# Reading a minibinder's interface with an HD-GYP domain protein

Target, an HD-GYP domain-containing protein from Gammaproteobacteria: MVMAWFVEAKDPYTGGHLWRVSRYANLVARAGGLPDADIARVTLGGFLHDLGKVAIPDAILNKAGKLDDNEFTLIQTHPAAGGRMLAGHPLGHLVAAAVELHHERPDGRGYPYGLTASMIPTDAAIIGVCDAFDAMTSLRAYRKPMPLDKVLNILRAESGRQFSQFWCNHLLALAEEGVLDAIMGHSDNGIPLHTCPHCGPTVLQQSDDKPGDLLACSVCHSEMRLCEEDHQLRVKPTGKKAPVAAWQPKADNLLIKRMIEESITHIPLEQLIRFARG

Starting binder, 63 residues: MHLTPSQAMMLGLLLMMLAPEKDMSDEEVEAIIREIYKEQGDEDMLESMLTLYRLYREYVRRR

Folding the sequences together gives this model.
Amino acid sequence: MVMAWFVEAKDPYTGGHLWRVSRYANLVARAGGLPDADIARVTLGGFLHDLGKVAIPDAILNKAGKLDDNEFTLIQTHPAAGGRMLAGHPLGHLVAAAVELHHERPDGRGYPYGLTASMIPTDAAIIGVCDAFDAMTSLRAYRKPMPLDKVLNILRAESGRQFSQFWCNHLLALAEEGVLDAIMGHSDNGIPLHTCPHCGPTVLQQSDDKPGDLLACSVCHSEMRLCEEDHQLRVKPTGKKAPVAAWQPKADNLLIKRMIEESITHIPLEQLIRFARG
Amino acid sequence: MHLTPSQAMMLGLLLMMLAPEKDMSDEEVEAIIREIYKEQGDEDMLESMLTLYRLYREYVRRR
């Protein structure tokens, strides 16, 4: 579970990619008429599909330019690496198809195995189209999101080729109805992570933050001011340390470590357990 | 409690895995999942998380 937040921080997408893909997969599976158990399974699969990216060097994941053949081959290892990370885990059997097979294509040109349409499990087929949709509609470190009309035309052209025709058509219908608008390109609340000069993409902007507001790096706790430059939001260090309240709500590596150690008595889980028993 | 959607999902998954060690009843786990998602306002995700917990406990109890 901790690795999902690490993958989110490591990936060149704005924060929230795993959540957005899980949300799209939930909606698409419902629209396709799947039972509740299958909807829940594919939703978890969407959240965990990129676990294997912890094994990929940051320089390759975040490369702004064209990948060479060796670099692309290395990225293609993340489905199998994710499958190995899940081996023997109690949740592994629920999400193995999503993690290992979400880059398989009905036309047989996918990876890691080159499976064809009849051999691709439902969860992998759903997540494959949702992952591609998020990749095209989300802000990345080095590129702007594609206009929605262009994204929909690409999906229509690739229906039955790169993507399952059935699941692709359900995603298309949801997007055309505006159902996906509240999710697209949003960082957990529709806001991207900002870059700390020392720690990388560790500064979360909340939906109610405005230019002039003070934010914090979740790793080094440096105070940051949200600024608007060239119609884009950026953060600039103030030279001060942020108060504890300014950075505690954010998911980051430090919070994840505290949860793993179970030594932090103020973790919301313990409060919620007491609530349920009281 | 102000959780992002990603934090809410991670907290729910952590709860499911820790529940046996803390000797929690199914009713207690489900009540906490409902409380996590009450502030999110996402009924579809709540139902999926409750369903996921039921699937997980069935798997764990078979082993």

The binder has three helices. Helix 1 lies against target Met1, Trp5, Leu44 and Phe47, with its beginning beside target Asp188. Helix 2 meets the target's C-terminal helix around Leu272 and Ile273. Helix 3 runs from target Arg23 and Arg30, past Ala40, to the loop holding Pro90.

Every structure and outcome here is a computational prediction, and none is an experimental observation. Each step alters the running best, which is initially the starting binder.

## Helix 1 and its neighbours

Problem 1. Binder Gln7 rests on target Trp5, and binder Glu35 on target Leu272 and Phe275. What does p.Gln7Ile + p.Glu35Trp do?

Solution. Predicted affinity is essentially unchanged, so the starting binder stays. Ile7 only grazes target Ser263, Trp35 keeps the same partners, and binder Met1, Leu11 and Ile36 lose contacts with the target's C-terminal helix. The extra hydrophobic surface apparently brings no net gain.

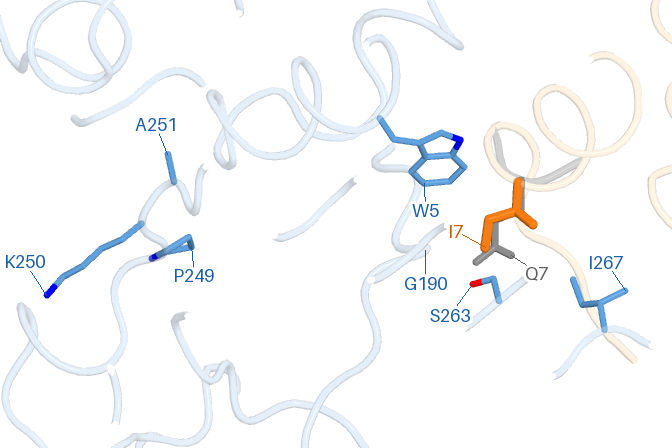
The p.Gln7Ile change near target Trp5 and Ser263, with the old side chain gray, the new one orange and target residues blue. Each close-up shows one of several predicted models, with close polar atoms joined by dashes; the text follows the consensus of the predictions, so the two can differ.

Problem 2. Binder Met9 and Leu13 share target Leu44 and Phe47, and also touch target Thr43 and Met1, respectively. How does p.Met9Ile + p.Leu13Phe fare?

Solution. It ranks worse and is dropped. The binder cannot be placed reliably, so there are no new contacts to read. A branched isoleucine or a bulky ring may fit this patch poorly, although both are hydrophobic.

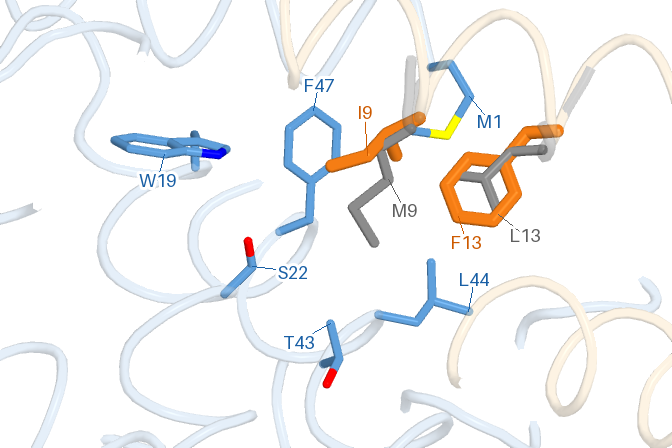
The p.Met9Ile + p.Leu13Phe pair beside target Met1, Thr43, Leu44 and Phe47.

Problem 3. Binder Met17 lies against target Met1, while binder Glu47, on helix 3, brushes target Arg30. What follows from p.Met17Glu + p.Glu47Arg?

Solution. Predicted affinity rises sharply, and this becomes the running best. Glu17 hydrogen-bonds to target His89, and Arg47 meets target Asp36, though it sits near the like charge of target Arg30. Either new polar pairing could contribute, and this step cannot separate them.

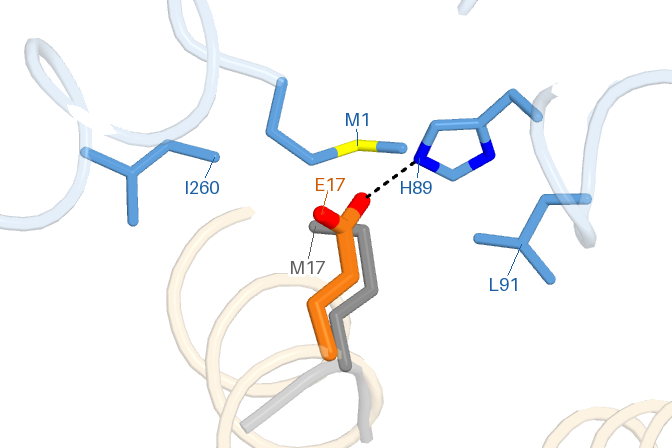
The p.Met17Glu change with target Met1, His89 and Leu91.

Problem 4. Binder Ser6 hydrogen-bonds to target Asp188, and binder Leu11 leans on target Leu269. Does p.Ser6Ala + p.Leu11Ala help or hurt?

Solution. The pair is expected to hurt and is set aside. Ala6 touches target Phe47 and Ala11 target Ile267, but the hydrogen bonding from position 6 is gone. The missing hydroxyl, the smaller side chain at 11, or both may be responsible.

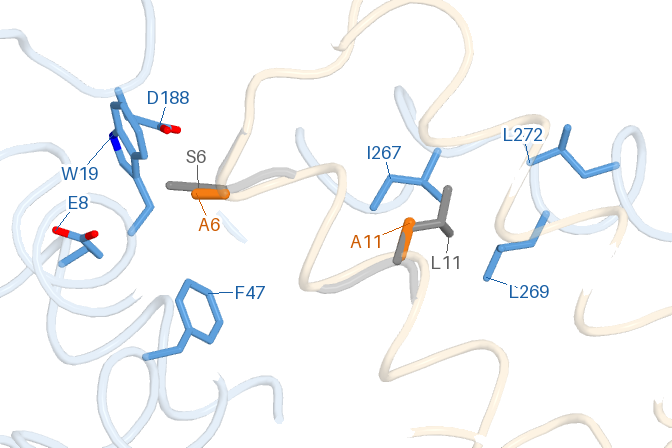
The p.Ser6Ala + p.Leu11Ala pair among target Phe47, Asp188, Ile267 and Leu269.

## The charged edges and the adjoining core

Problem 5. Binder Leu3 has no stable partner on the target, whereas binder Asp44 forms salt bridges with target Arg23 and Arg30. Where does p.Leu3Ala + p.Asp44Ser rank?

Solution. It ranks worse than the running best. Ala3 remains unengaged, and Ser44 hydrogen-bonds to target Asn26 and Arg30. Losing the charge pairing is a plausible cause, though binder Lys22 also loses its hold on the target's C-terminal region.

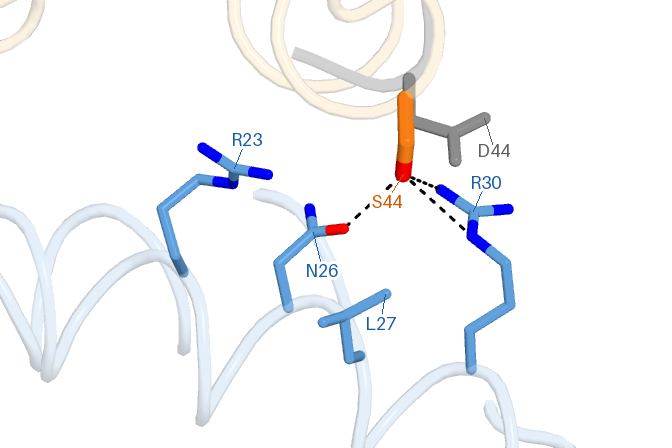
The p.Asp44Ser change beside target Arg23, Asn26 and Arg30.

Problem 6. Binder Leu13 sits among target Met1, Leu44 and Phe47, and binder Asp42 makes a salt bridge with target Arg23. What happens with p.Leu13Phe + p.Asp42Trp?

Solution. Predicted affinity falls steeply, and neither change is kept. No dependable binding arrangement emerges. Phe13 has now appeared in two losing pairs, which suggests crowding, but removing the acid at 42 could matter as much.

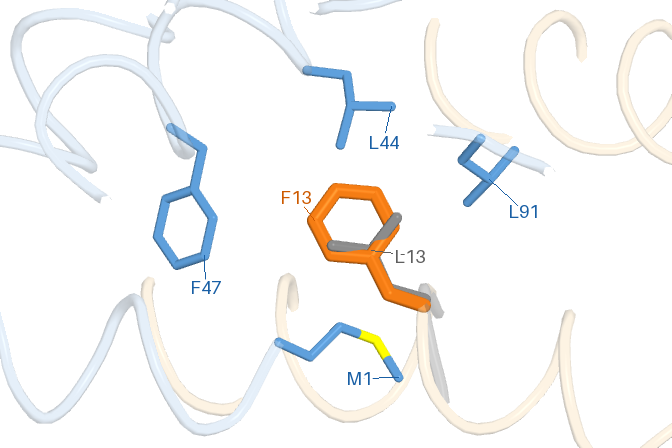
The p.Leu13Phe change among target Met1, Leu44, Phe47 and Leu91.

Problem 7. Binder Thr4 hydrogen-bonds to target Asp188, as binder Glu17 does to target His89. How does the interface respond to p.Thr4Lys + p.Glu17Asp?

Solution. The modelled interaction gets weaker, so the running best stands. Lys4 still touches target Asp188 and bonds to the backbone of target Asn189, while Asp17 scarcely reaches target Met1 and His89. The shorter acid may fit less well, or the threonine's bond may be missed.

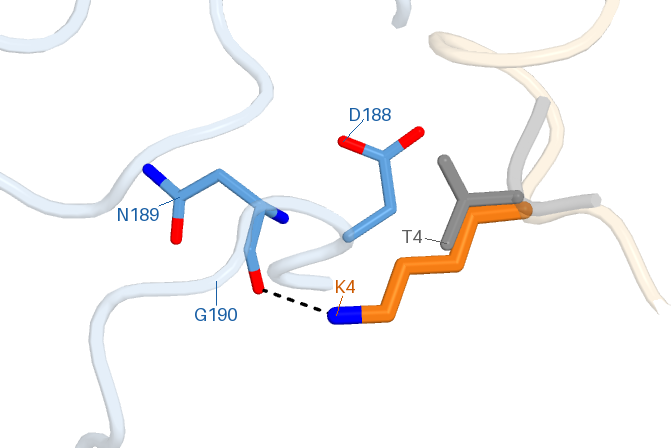
The p.Thr4Lys change beside target Asp188, Asn189 and Gly190.

## The target's C-terminal helix and the track under helix 3

Problem 8. Binder Ile32 nestles against target Leu272, Ile273 and Ala276, and binder Tyr56 covers target Pro90 and Leu91. What comes of p.Ile32Gln + p.Tyr56Phe?

Solution. The variant ranks far worse and is discarded. Its position on the target is uncertain. A polar amide in a hydrophobic cluster is a likely cost, although the loss of the tyrosine hydroxyl cannot be ruled out.

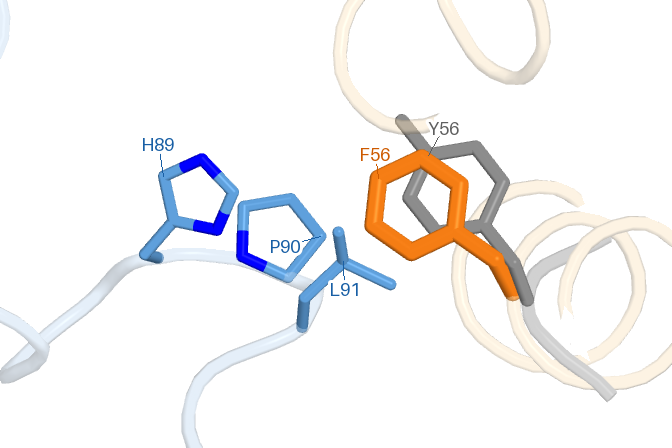
The p.Tyr56Phe change, overlaid on the earlier design's pose, with target His89, Pro90 and Leu91.

Problem 9. Binder Leu18 only just reaches target Leu269. What does the larger side chain of p.Leu18Phe do?

Solution. Predicted affinity decreases, and leucine stays. Phe18 does settle against target Leu269, while binder Arg47 leaves target Asp36. The local contacts do not explain the decline.

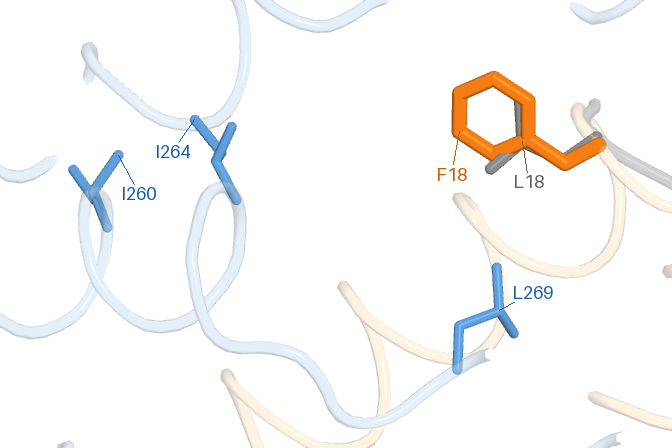
The p.Leu18Phe change near target Ile260, Ile264 and Leu269.

Problem 10. Binder Asp23 skims target Arg277, and binder Thr51 lies on target Ala37 and Ala40. How does p.Asp23Gln + p.Thr51Tyr compare?

Solution. The modelled interaction gets much weaker, and the pair is dropped. With no trustworthy structure, any reason is tentative. Tyrosine may be too large where the helices approach closely, or the binder's loop may depend on its aspartate.

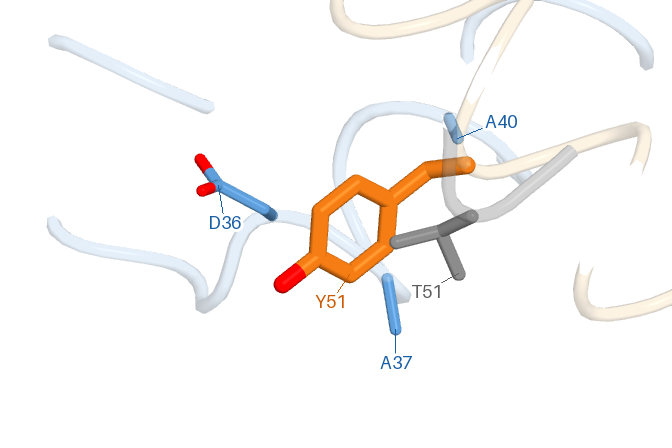
The p.Thr51Tyr change facing target Asp36, Ala37 and Ala40.

Problem 11. Binder Ile36, on helix 2, contacts target Leu272. Does p.Ile36Met make a difference?

Solution. It is expected to hurt, so isoleucine remains. Met36 touches the same leucine, leaving no obvious explanation in the contacts. Perhaps the more flexible methionine costs more to hold in place.

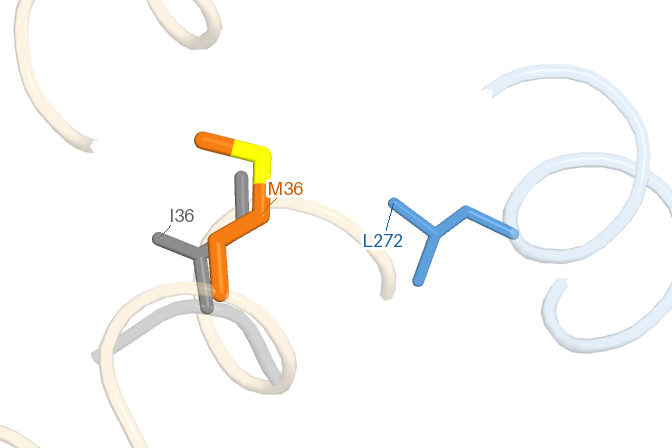
The p.Ile36Met change against target Leu272.

Problem 12. Binder Leu18 lightly touches target Leu269, and binder Tyr59 rests on target Pro90 and His93. What is the effect of p.Leu18Glu + p.Tyr59Glu?

Solution. Predicted affinity increases, and both changes enter the running best. Glu18 lies against target Leu269, and Glu59 keeps the tyrosine's partners. Elsewhere, binder Pro5 meets target His186, and binder Arg63 bonds to the backbone of target Gly88. Glutamate may suit these sites by making contact through its carbon stem while its charge stays in water, but neither change is tested alone.

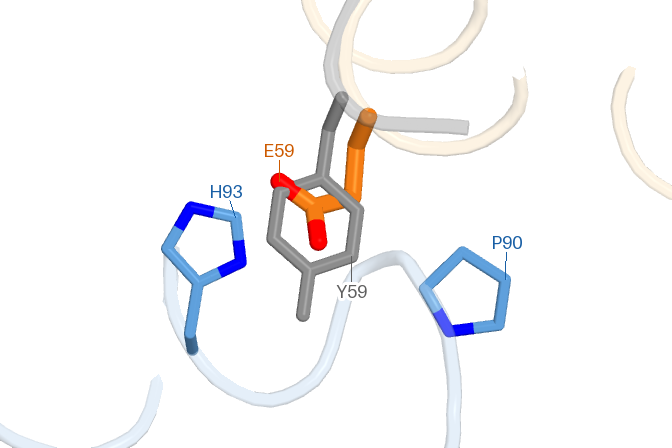
The p.Tyr59Glu change beside target Pro90 and His93.

## Helix 3 and the middle of helix 1

Problem 13. Binder Asp44 pairs with target Arg23 and Arg30. What happens when p.Asp44Asn keeps the shape and removes the charge?

Solution. The design ranks worse, and aspartate is retained. Asn44 still touches target Arg30, but the salt bridges disappear, and contacts gained elsewhere do not compensate. Because this change comes alone, it is good evidence that the negative charge matters.

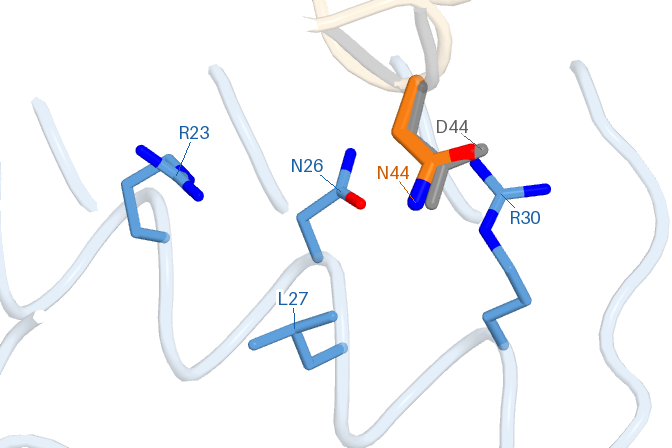
The p.Asp44Asn change with target Arg23, Asn26 and Arg30.

Problem 14. Binder Asp44 bridges the same arginines, and binder Arg63 hydrogen-bonds to the backbone of target Gly88 and His89. What about p.Asp44Lys + p.Arg63Met?

Solution. Predicted affinity falls a long way, leaving the running best in place. Lys44 merely lies against target Arg30, and Met63 against target Pro90. A positive charge beside the arginines probably repels them, and the lost backbone bonds may add to the cost.

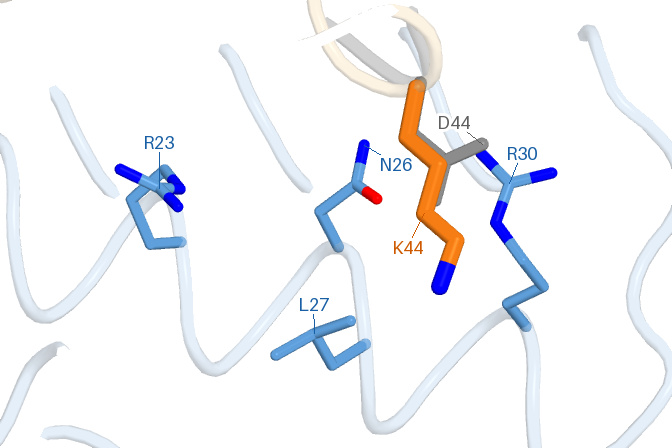
The p.Asp44Lys change near target Arg23, Asn26 and Arg30.

Problem 15. In the running best, binder Leu15 contacts target Leu269, and binder Glu17 now rests on target Met1. Which way does p.Leu15Ala + p.Glu17Asp move the prediction?

Solution. The modelled interaction gets weaker, and the pair is not kept. Ala15 hardly reaches target Leu269, while Asp17 hydrogen-bonds to target His89, so that bond alone does not ensure a gain. Reduced packing at 15 may be the cost, although both variants carrying Asp17 lose ground.

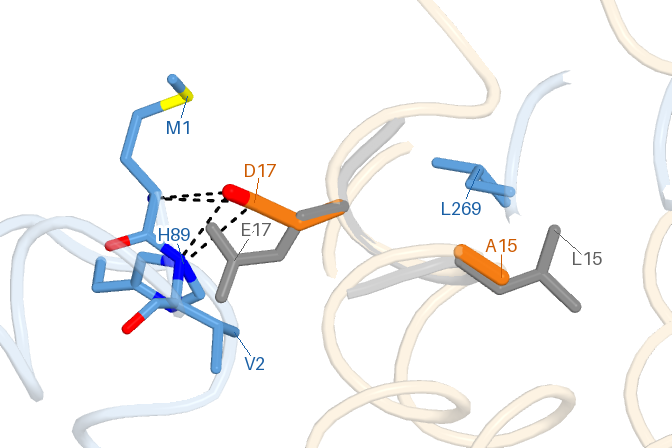
The p.Leu15Ala + p.Glu17Asp pair with target Met1, His89 and Leu269.

Problem 16. Binder Leu52, on helix 3, touches target Leu44. How does p.Leu52Phe fare?

Solution. It ranks better and becomes the running best. Phe52 keeps target Leu44 and also reaches target Ala40, Arg41, Leu91, Leu94 and Val95, while binder Met49 and Leu55 gain contacts nearby. The ring appears to fill a largely hydrophobic pocket that leucine leaves partly empty.

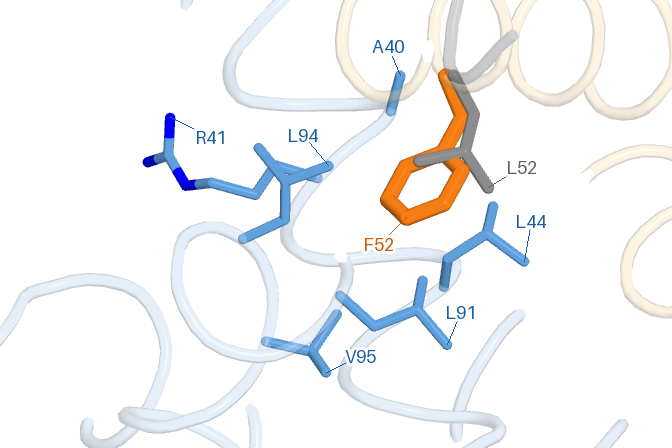
The p.Leu52Phe change among target Ala40, Arg41, Leu44, Leu91, Leu94 and Val95.

## The whole interface

The best design overall carries p.Met17Glu + p.Leu18Glu + p.Glu47Arg + p.Leu52Phe + p.Tyr59Glu. It ranks far better than the start, and its interface is predicted with confidence.

Its sequence: MHLTPSQAMMLGLLLMEEAPEKDMSDEEVEAIIREIYKEQGDEDMLRSMLTFYRLYREEVRRR

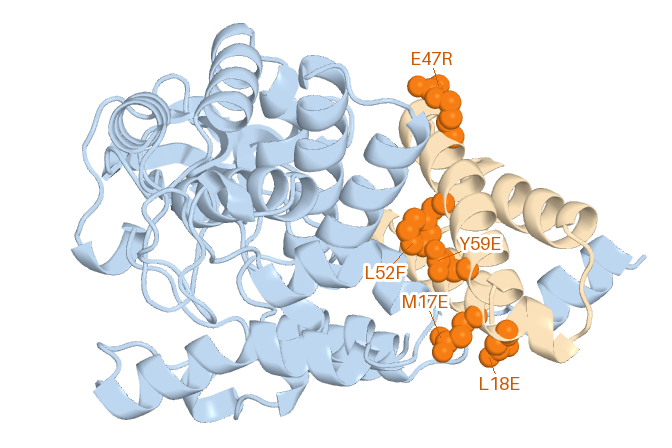
The final complex, with the target pale blue, the binder pale orange and side chains that differ from the start as orange spheres.

What does this target want from a binder? The predictions favor a closely fitted hydrophobic centre, with binder Phe52 in the pocket by target Leu44 and Leu94, and binder Met9 and Leu13 over target Phe47. They also favor keeping aliphatic side chains at binder positions 11, 15, 32 and 36, toward the target's C-terminal helix.

Around that centre, they favor acids at binder positions 42 and 44, facing target Arg23 and Arg30, although Asp44 shows only packing in the final model. Binder Ser6 and Arg63 supply hydrogen bonds at target Asp188 and Gly88. Binder Glu17 with Arg47, and Glu18 with Glu59, are supported as pairs.

Single changes argue against neutralizing binder position 44, or placing phenylalanine at 18 or methionine at 36. Paired changes warn, less specifically, against large rings at 13, 42 and 51, a polar residue at 32, a shorter acid at 17 and a positive charge at 44.